# Designing a minibinder for a NIPSNAP domain

The target is a NIPSNAP domain-containing protein from Stappiaceae, possibly a single domain of it. Its site spans helices and strands, with an aromatic pocket bordered by charged side chains.

Target sequence: MITCYIKYEIEPAKLNEFEEYARMWIPLVEKFGGTHHGYYLPHESPSDLAVCLFSFPSLADYEAYRAKSMEDADCQKAFRFAEETACIRRYDRHFLRPVT

Starting binder: MSLFELGIENIRRVLREQGFSPKIIEQVVEQFRIAFRMAKRQGAPISELERIVREQREYLEKGDLPASYRSLWDYMPQ

This is the structural model for those sequences.
């Protein structure tokens, strides 16, 4: 099991757009065999911080998902939405081993 | 011609020569456009933008469409 942790720097004026983006991606990750652990938005935090976590059985399964996502029409709509709204300024991906 | 336009022209030329349908060619162009614009928005230097265009062209010319997407992954958030 491998967990992908994504730390986003979001555009604070576009928080509503980022929420819509997140709602697109939860089912898309699961469509390709992932388990989504949710998106988390600032409450008492810097206004530009958001995070998400999701898991795959292995890094190879994650890489298969990414390859398929580049050809999936629903993923393409989500990629386009993020680009058009500019709700994400930058992000970092980290692959973490869960403690069980 | 801008680096952005060069990237699009490379995709269309190479994939047309390889016999891909216009629909698939425009899907690849769309993914490149999104990734390139995201990279610029994130402040990627010109050398990184040149790398994206060069690596994608090289993989497309080898006939490896899946590998051509891998250079874009860092700019296609989820």
């Amino acid at each position: 099991m491998i967990t992908c942790y994504i730390k986003y720097e979001i555009e604070p004026a576009k928080l509503n757009e980022f929420e819509e983006y997140a709602r697109m991606w939860i089912p898309l990750v699961e469509k390709f065999g992932g388990t989504h652990h949710g998106y988390y938005l600032p409450h008492e935090s810097p206004s530009d911080l958001a995070v998400c976590l999701f898991s795959f059985p292995s890094l190879a399964d994650y890489e298969a998902y990414r390859a398929k996502s580049m050809e999936d029409a629903d993923c393409q709509k989500a990629f386009r939405f993020a680009e058009e709204t500019a709700c994400i300024r930058r992000y970092d991906r980290h692959f973490l081993r869960p403690v069980t | 011609m801008s680096l952005f336009e060069l990237g699009i022209e490379n995709i269309r030329r190479v994939l047309r020569e390889q016999g891909f349908s216009p629909k698939i060619i425009e899907q690849v162009v769309e993914q490149f456009r999104i990734a390139f614009r995201m990279a610029k928005r994130q402040g990627a230097p010109i050398s990184e933008l040149e790398r994206i265009v060069r690596e994608q062209r090289e993989y497309l010319e080898k006939g490896d469409l899946p590998a051509s997407y891998r250079s874009l992954w860092d700019y296609m958030p989820q």

The 78-residue binder lays helix 2 along target Phe79, Arg80 and Glu83, sets helix 4 against target Met70, and extends its C-terminal tail into the pocket. All structures and outcomes here come from computational predictions of the interface, not from measurements. Each variant is built on the best design so far, the baseline, and compared with it. Substitutions always refer to the binder.

## The tail and helix 2

Q: What does Gln78Ile do at the tip of the tail?

A: Computed binding goes down sharply. Binder Gln78 hydrogen-bonds to target Tyr62 and Tyr65, while its backbone bonds to target Tyr8, Tyr21 and Tyr39. Isoleucine still touches target Trp25 and Tyr65, but loses the side-chain bonds, and its backbone switches to target Tyr62 and Arg66. The pocket seems to need polar partners for its hydroxyls.

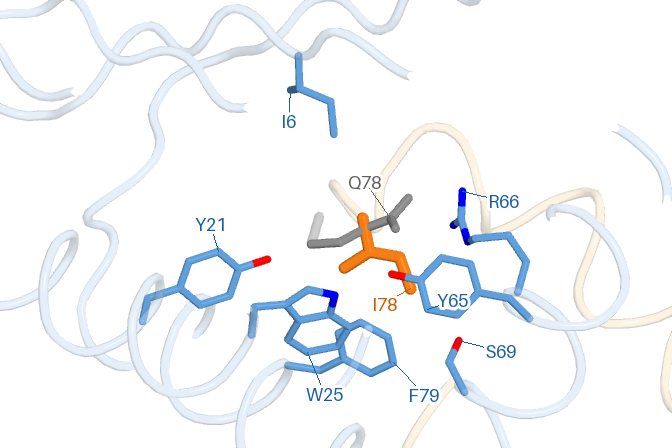
Gln78Ile near target Trp25, Tyr65 and Arg66, with the old side chain gray, the new one orange and target residues blue. Throughout, dashed lines are the polar contacts of just the one model drawn; a bond that most other predictions lack is treated as absent in the text.

Q: How do Ile34Tyr and Gln42Glu, both in helix 2, fare together?

A: The variant is predicted to bind far worse, and cannot be placed reliably. In the baseline, binder Ile34 nestles against target Phe79, Arg80 and Glu83, and binder Gln42 against target Arg90. A tyrosine ring may crowd the first spot, but either substitution could be responsible.

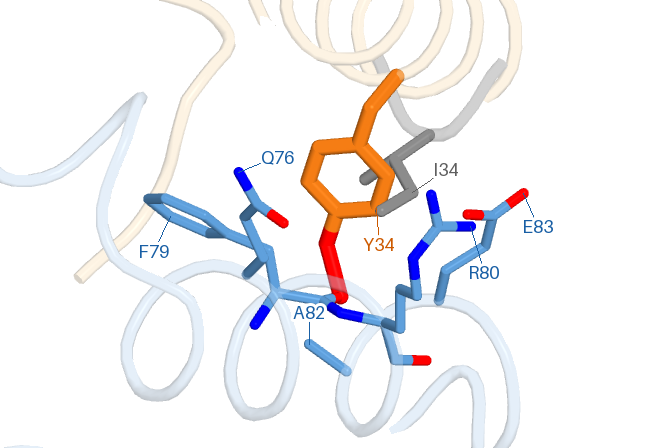
Ile34Tyr beside target Phe79, Arg80 and Glu83.

Q: What about Tyr75Ala in the tail?

A: It underperforms badly in silico, with no dependable binding arrangement. Binder Tyr75 only grazes target Tyr91, so its contacts do not explain the loss. Perhaps the ring helps hold the tail in shape.

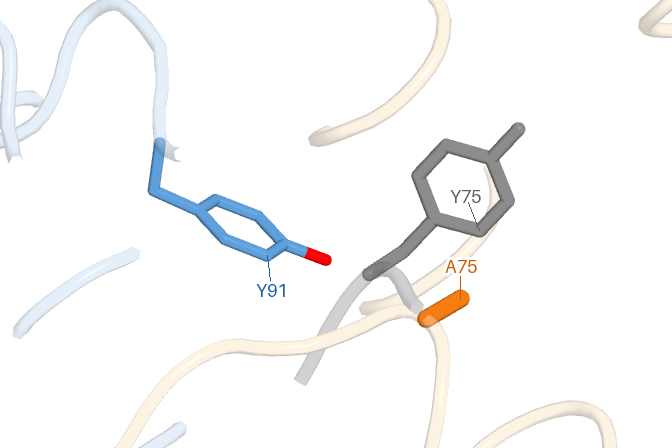
Tyr75Ala near target Tyr91.

Q: What happens with Gln42Met in helix 2?

A: Computed binding goes up, and this variant becomes the baseline. Glutamine rests against target Arg90. Methionine keeps that contact, reaches target Tyr91 and adds a backbone hydrogen bond to Arg90. Its flexible, nonpolar chain probably suits the ring and the arginine's hydrocarbon stem.

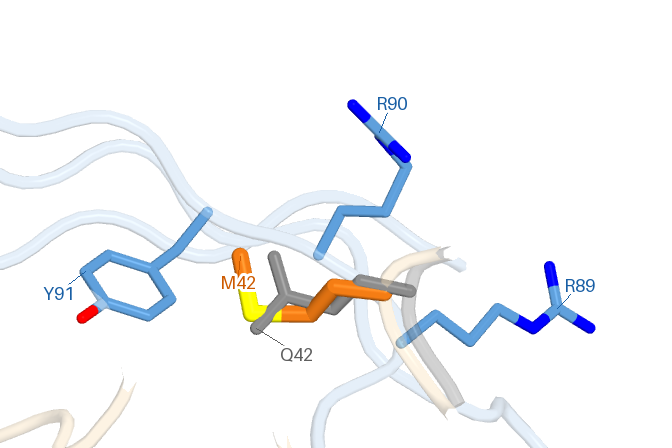
Gln42Met beside target Arg89, Arg90 and Tyr91.

## Helix 4 and the neighbouring contacts

Q: What follows from Arg70Glu in helix 4 with Pro77Gln in the tail?

A: The pair is predicted to destabilize the complex severely, leaving its geometry uncertain. Binder Arg70 forms a salt bridge with target Glu63, which glutamate could repel. Binder Pro77 lies against target Ile88 and Tyr91, and glutamine would loosen that stretch of tail. The two effects cannot be separated.

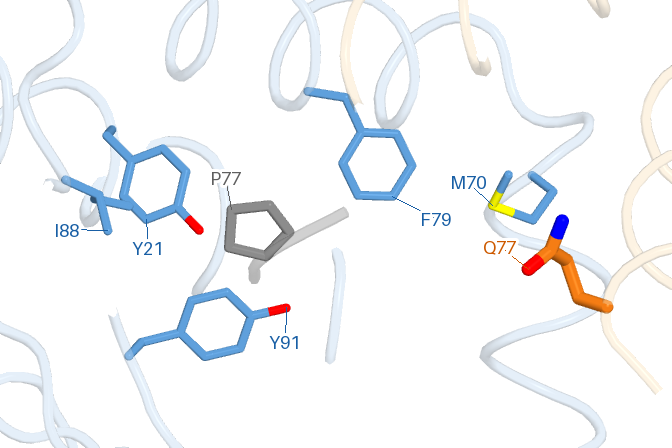
Pro77Gln overlaid on the baseline's pose, near target Tyr21, Ile88 and Tyr91.

Q: How does Gln31Tyr in helix 2 combine with Leu72Glu in helix 4?

A: Computed binding drops steeply, and no trustworthy placement emerges. Both original residues touch target Met70, and binder Gln31 also hydrogen-bonds to its backbone. A bulky ring, or a charge beside that nonpolar side chain, could spoil the fit.

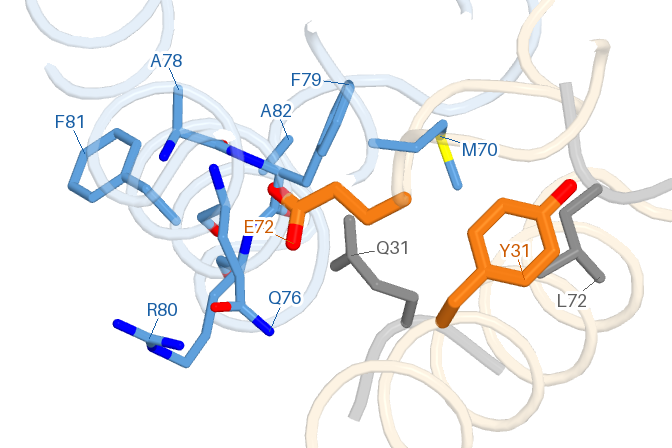
Gln31Tyr and Leu72Glu overlaid on the baseline's pose, near target Met70, Gln76 and Phe79.

Q: And Arg37Glu in helix 2 with Tyr69Met in helix 4?

A: This variant is predicted to bind worse. Binder Arg37 lies against target Glu83, so glutamate brings like charges together, although binder Arg33 gains a salt bridge to that acid. Binder Met69 keeps the tyrosine's contact with target Met70, but binder Leu72 loses its own. Repulsion is a plausible, unproven cause.

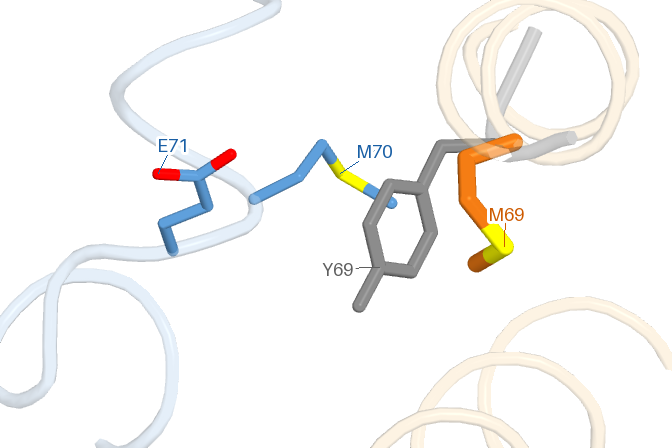
Tyr69Met beside target Met70 and Glu71.

## The pocket and the patch around target Phe79

Q: What does Gln78Tyr do at the tail's tip?

A: It underperforms in silico. The tyrosine meets target Ile6, Trp25 and Phe54 and hydrogen-bonds to target Tyr62 and Arg66, but the bonds to target Tyr65 and Tyr39 disappear. Like isoleucine, it seems unable to reproduce glutamine's polar network, though its hydroxyl may explain the smaller loss.

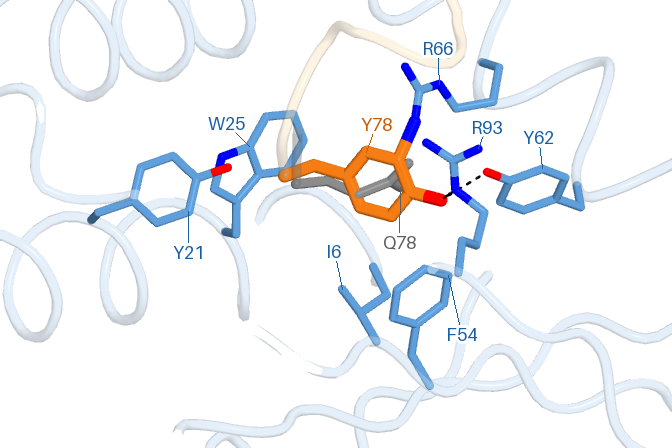
Gln78Tyr among target Trp25, Phe54, Tyr62 and Arg66.

Q: What comes of Ile34Val in helix 2 plus Leu72Arg in helix 4?

A: The variant is predicted to bind much worse, with no credible docked structure. Valine trims the side chain facing target Phe79, while arginine puts a charge where leucine meets target Met70. Both charged replacements of binder Leu72 accompany large losses, suggesting a nonpolar preference, but neither is tested alone.

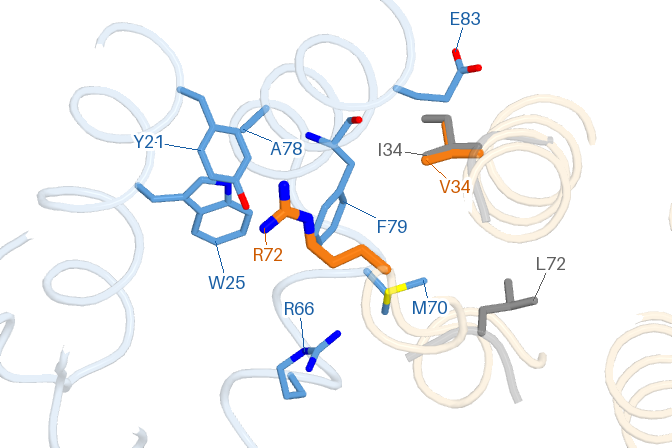
Ile34Val and Leu72Arg overlaid on the baseline's pose, near target Met70, Phe79 and Glu83.

## The polar side of helix 2

Q: How does Gln27Glu, early in helix 2, compare?

A: Computed binding is essentially unchanged, so the baseline stays. Either residue only brushes target Gln76, which probably leaves the new charge little to act on.

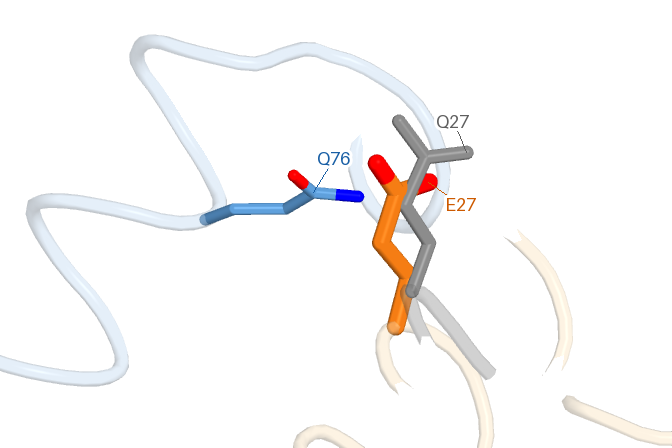
Gln27Glu near target Gln76.

Q: What about Glu30Arg with Ile34Val, a helical turn apart?

A: Together they are predicted to destabilize the complex. Binder Glu30's salt bridge with target Arg80 gives way to neighbouring positive charges, and binder Gln31 loses hold of target Met70. Valine keeps isoleucine's partners, target Phe79, Arg80 and Glu83. The charge reversal is thus the likelier cause, though valine may contribute.

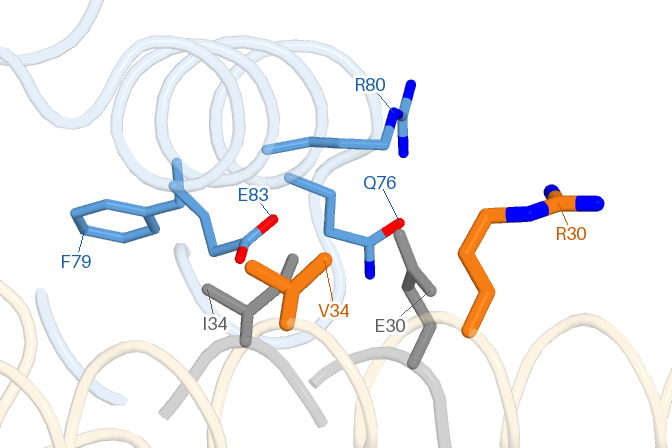
Glu30Arg and Ile34Val beside target Phe79, Arg80 and Glu83.

Q: How does Gln31Asn in helix 2 fare with Tyr69His in helix 4?

A: The pair outperforms the baseline in silico and replaces it, keeping Met42. The shorter asparagine retains the hydrogen bond to target Met70's backbone and adds one to target Gln76. Histidine still touches Met70 and also meets target Glu71. Compact polar residues seem to suit this edge, but neither can take sole credit.

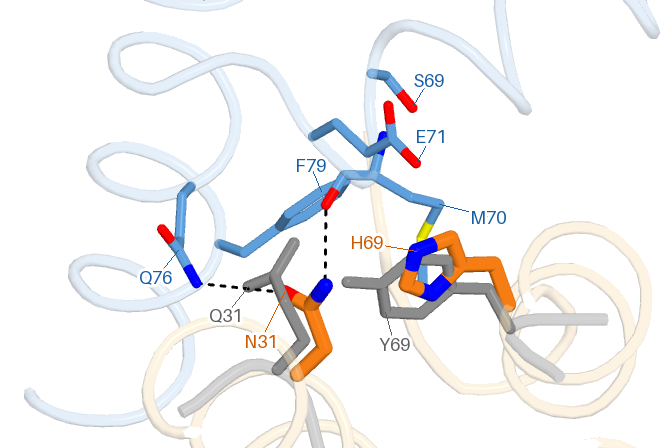
Gln31Asn and Tyr69His around target Met70, Glu71 and Gln76.

## The base of the tail and the periphery

Q: What do Trp73Arg in helix 4 and Pro77Asn in the tail do?

A: Computed binding falls a long way, and the binder's position becomes doubtful. Binder Trp73 covers target Glu63, Arg66, Ala67 and Met70, a surface arginine would probably fit poorly. Asparagine also removes proline's rigid ring beside target Ile88 and Tyr91. Either change could matter.

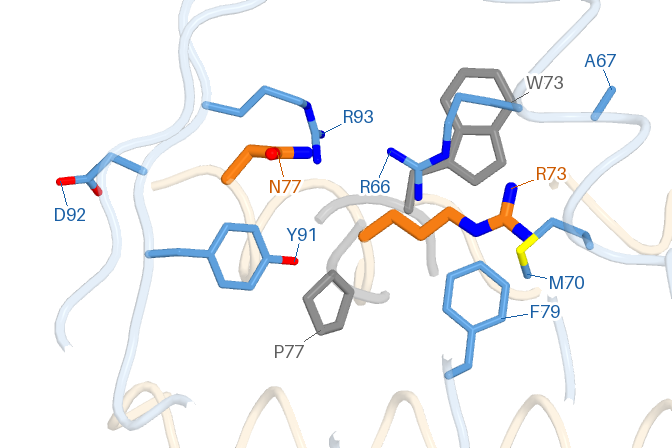
Trp73Arg and Pro77Asn overlaid on the baseline's pose, near target Arg66, Met70 and Tyr91.

Q: What happens with Tyr59Leu in helix 3 and Asp74Pro in the tail?

A: The variant is predicted to bind about equally well and is not kept. Neither residue at binder position 59 makes lasting target contact. Proline gives up aspartate's salt bridge with target Arg93 but retains the backbone hydrogen bond to target Tyr91, so the bridge appears dispensable in this combination.

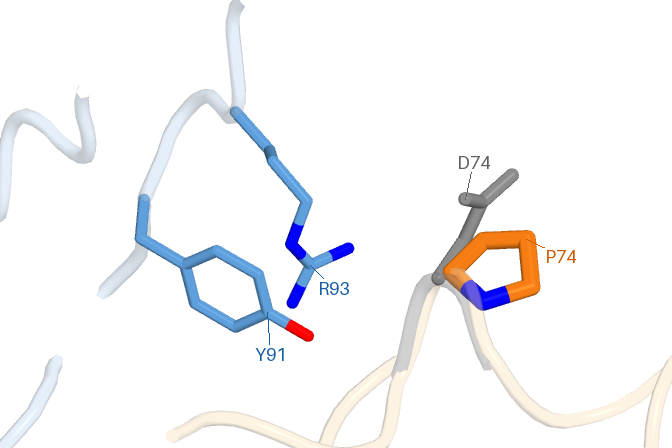
Asp74Pro beside target Tyr91 and Arg93.

Q: How do Gln27Thr and Val29Ala in helix 2 perform?

A: They roughly match the baseline in silico, and it stays. Binder Gln27 now hydrogen-bonds to target Glu71's backbone. Threonine loses that link but keeps a backbone bond to target Gln76. Binder position 29 has no consistent target contact with either side chain.

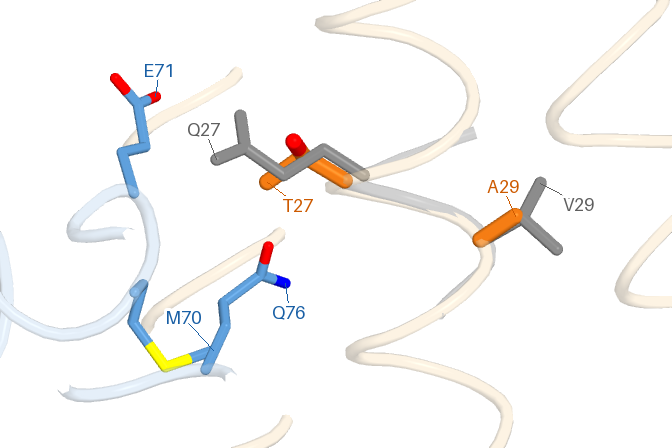
Gln27Thr and Val29Ala, shown with target Met70, Glu71 and Gln76.

Q: And Gln27Thr by itself?

A: Computed binding holds about level, so the baseline remains. Again the bond to target Glu71 goes and the one to Gln76 stays. The lost bond apparently contributes little, and the comparison suggests Val29Ala is neutral too.

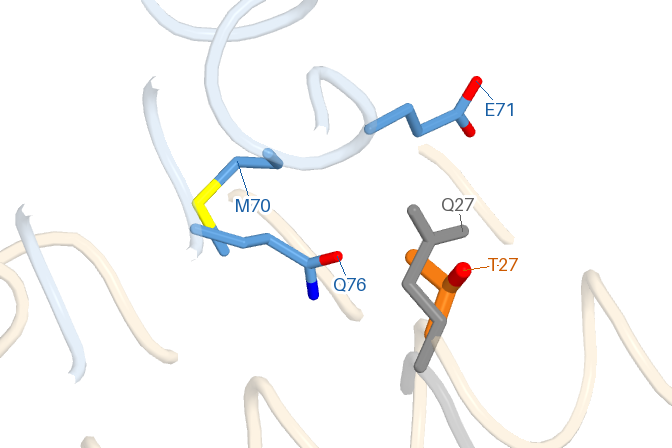
Gln27Thr near target Met70, Glu71 and Gln76.

## What this target wants from a binder

The best design carries Gln31Asn, Gln42Met and Tyr69His. It is predicted to bind far better than the starting binder, with a confidently modelled interface.

Final binder: MSLFELGIENIRRVLREQGFSPKIIEQVVENFRIAFRMAKRMGAPISELERIVREQREYLEKGDLPASHRSLWDYMPQ

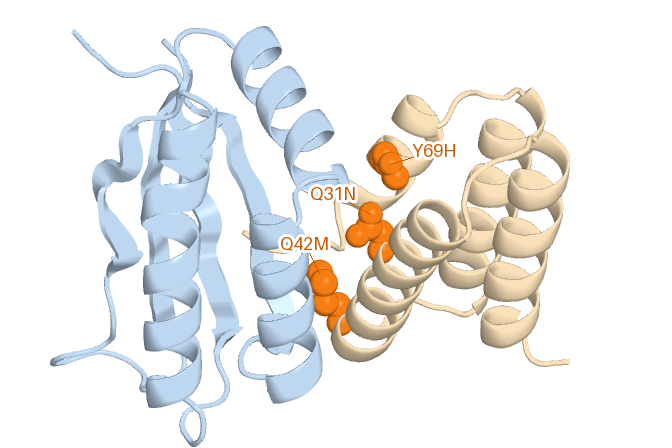
The final complex, with the target pale blue, the binder pale orange and side chains that differ from the start as orange spheres.

In the tail, the predictions favor glutamine at binder position 78, whose amide can bond to the pocket's tyrosines, and retaining Tyr75 despite its scant contact. Methionine suits binder position 42, beside target Arg90 and Tyr91.

The remaining preferences rest on paired substitutions and are less certain. Around target Met70, the predictions favor compact polar residues at binder positions 31 and 69, nonpolar Leu72 and the broad ring of Trp73. They also favor binder Ile34 against target Phe79, and rigid binder Pro77 beside target Ile88 and Tyr91. Charges do best when complementary: binder Glu30 opposite target Arg80, binder Arg37 opposite target Glu83, and binder Arg70 opposite target Glu63.

Binder positions 27, 29, 59 and 74 tolerate the changes tried. The predictions argue against reversing those complementary charges, placing a charge at binder position 72, adding bulky rings at 31 or 34, or trading Gln78's hydrogen bonds for nonpolar bulk.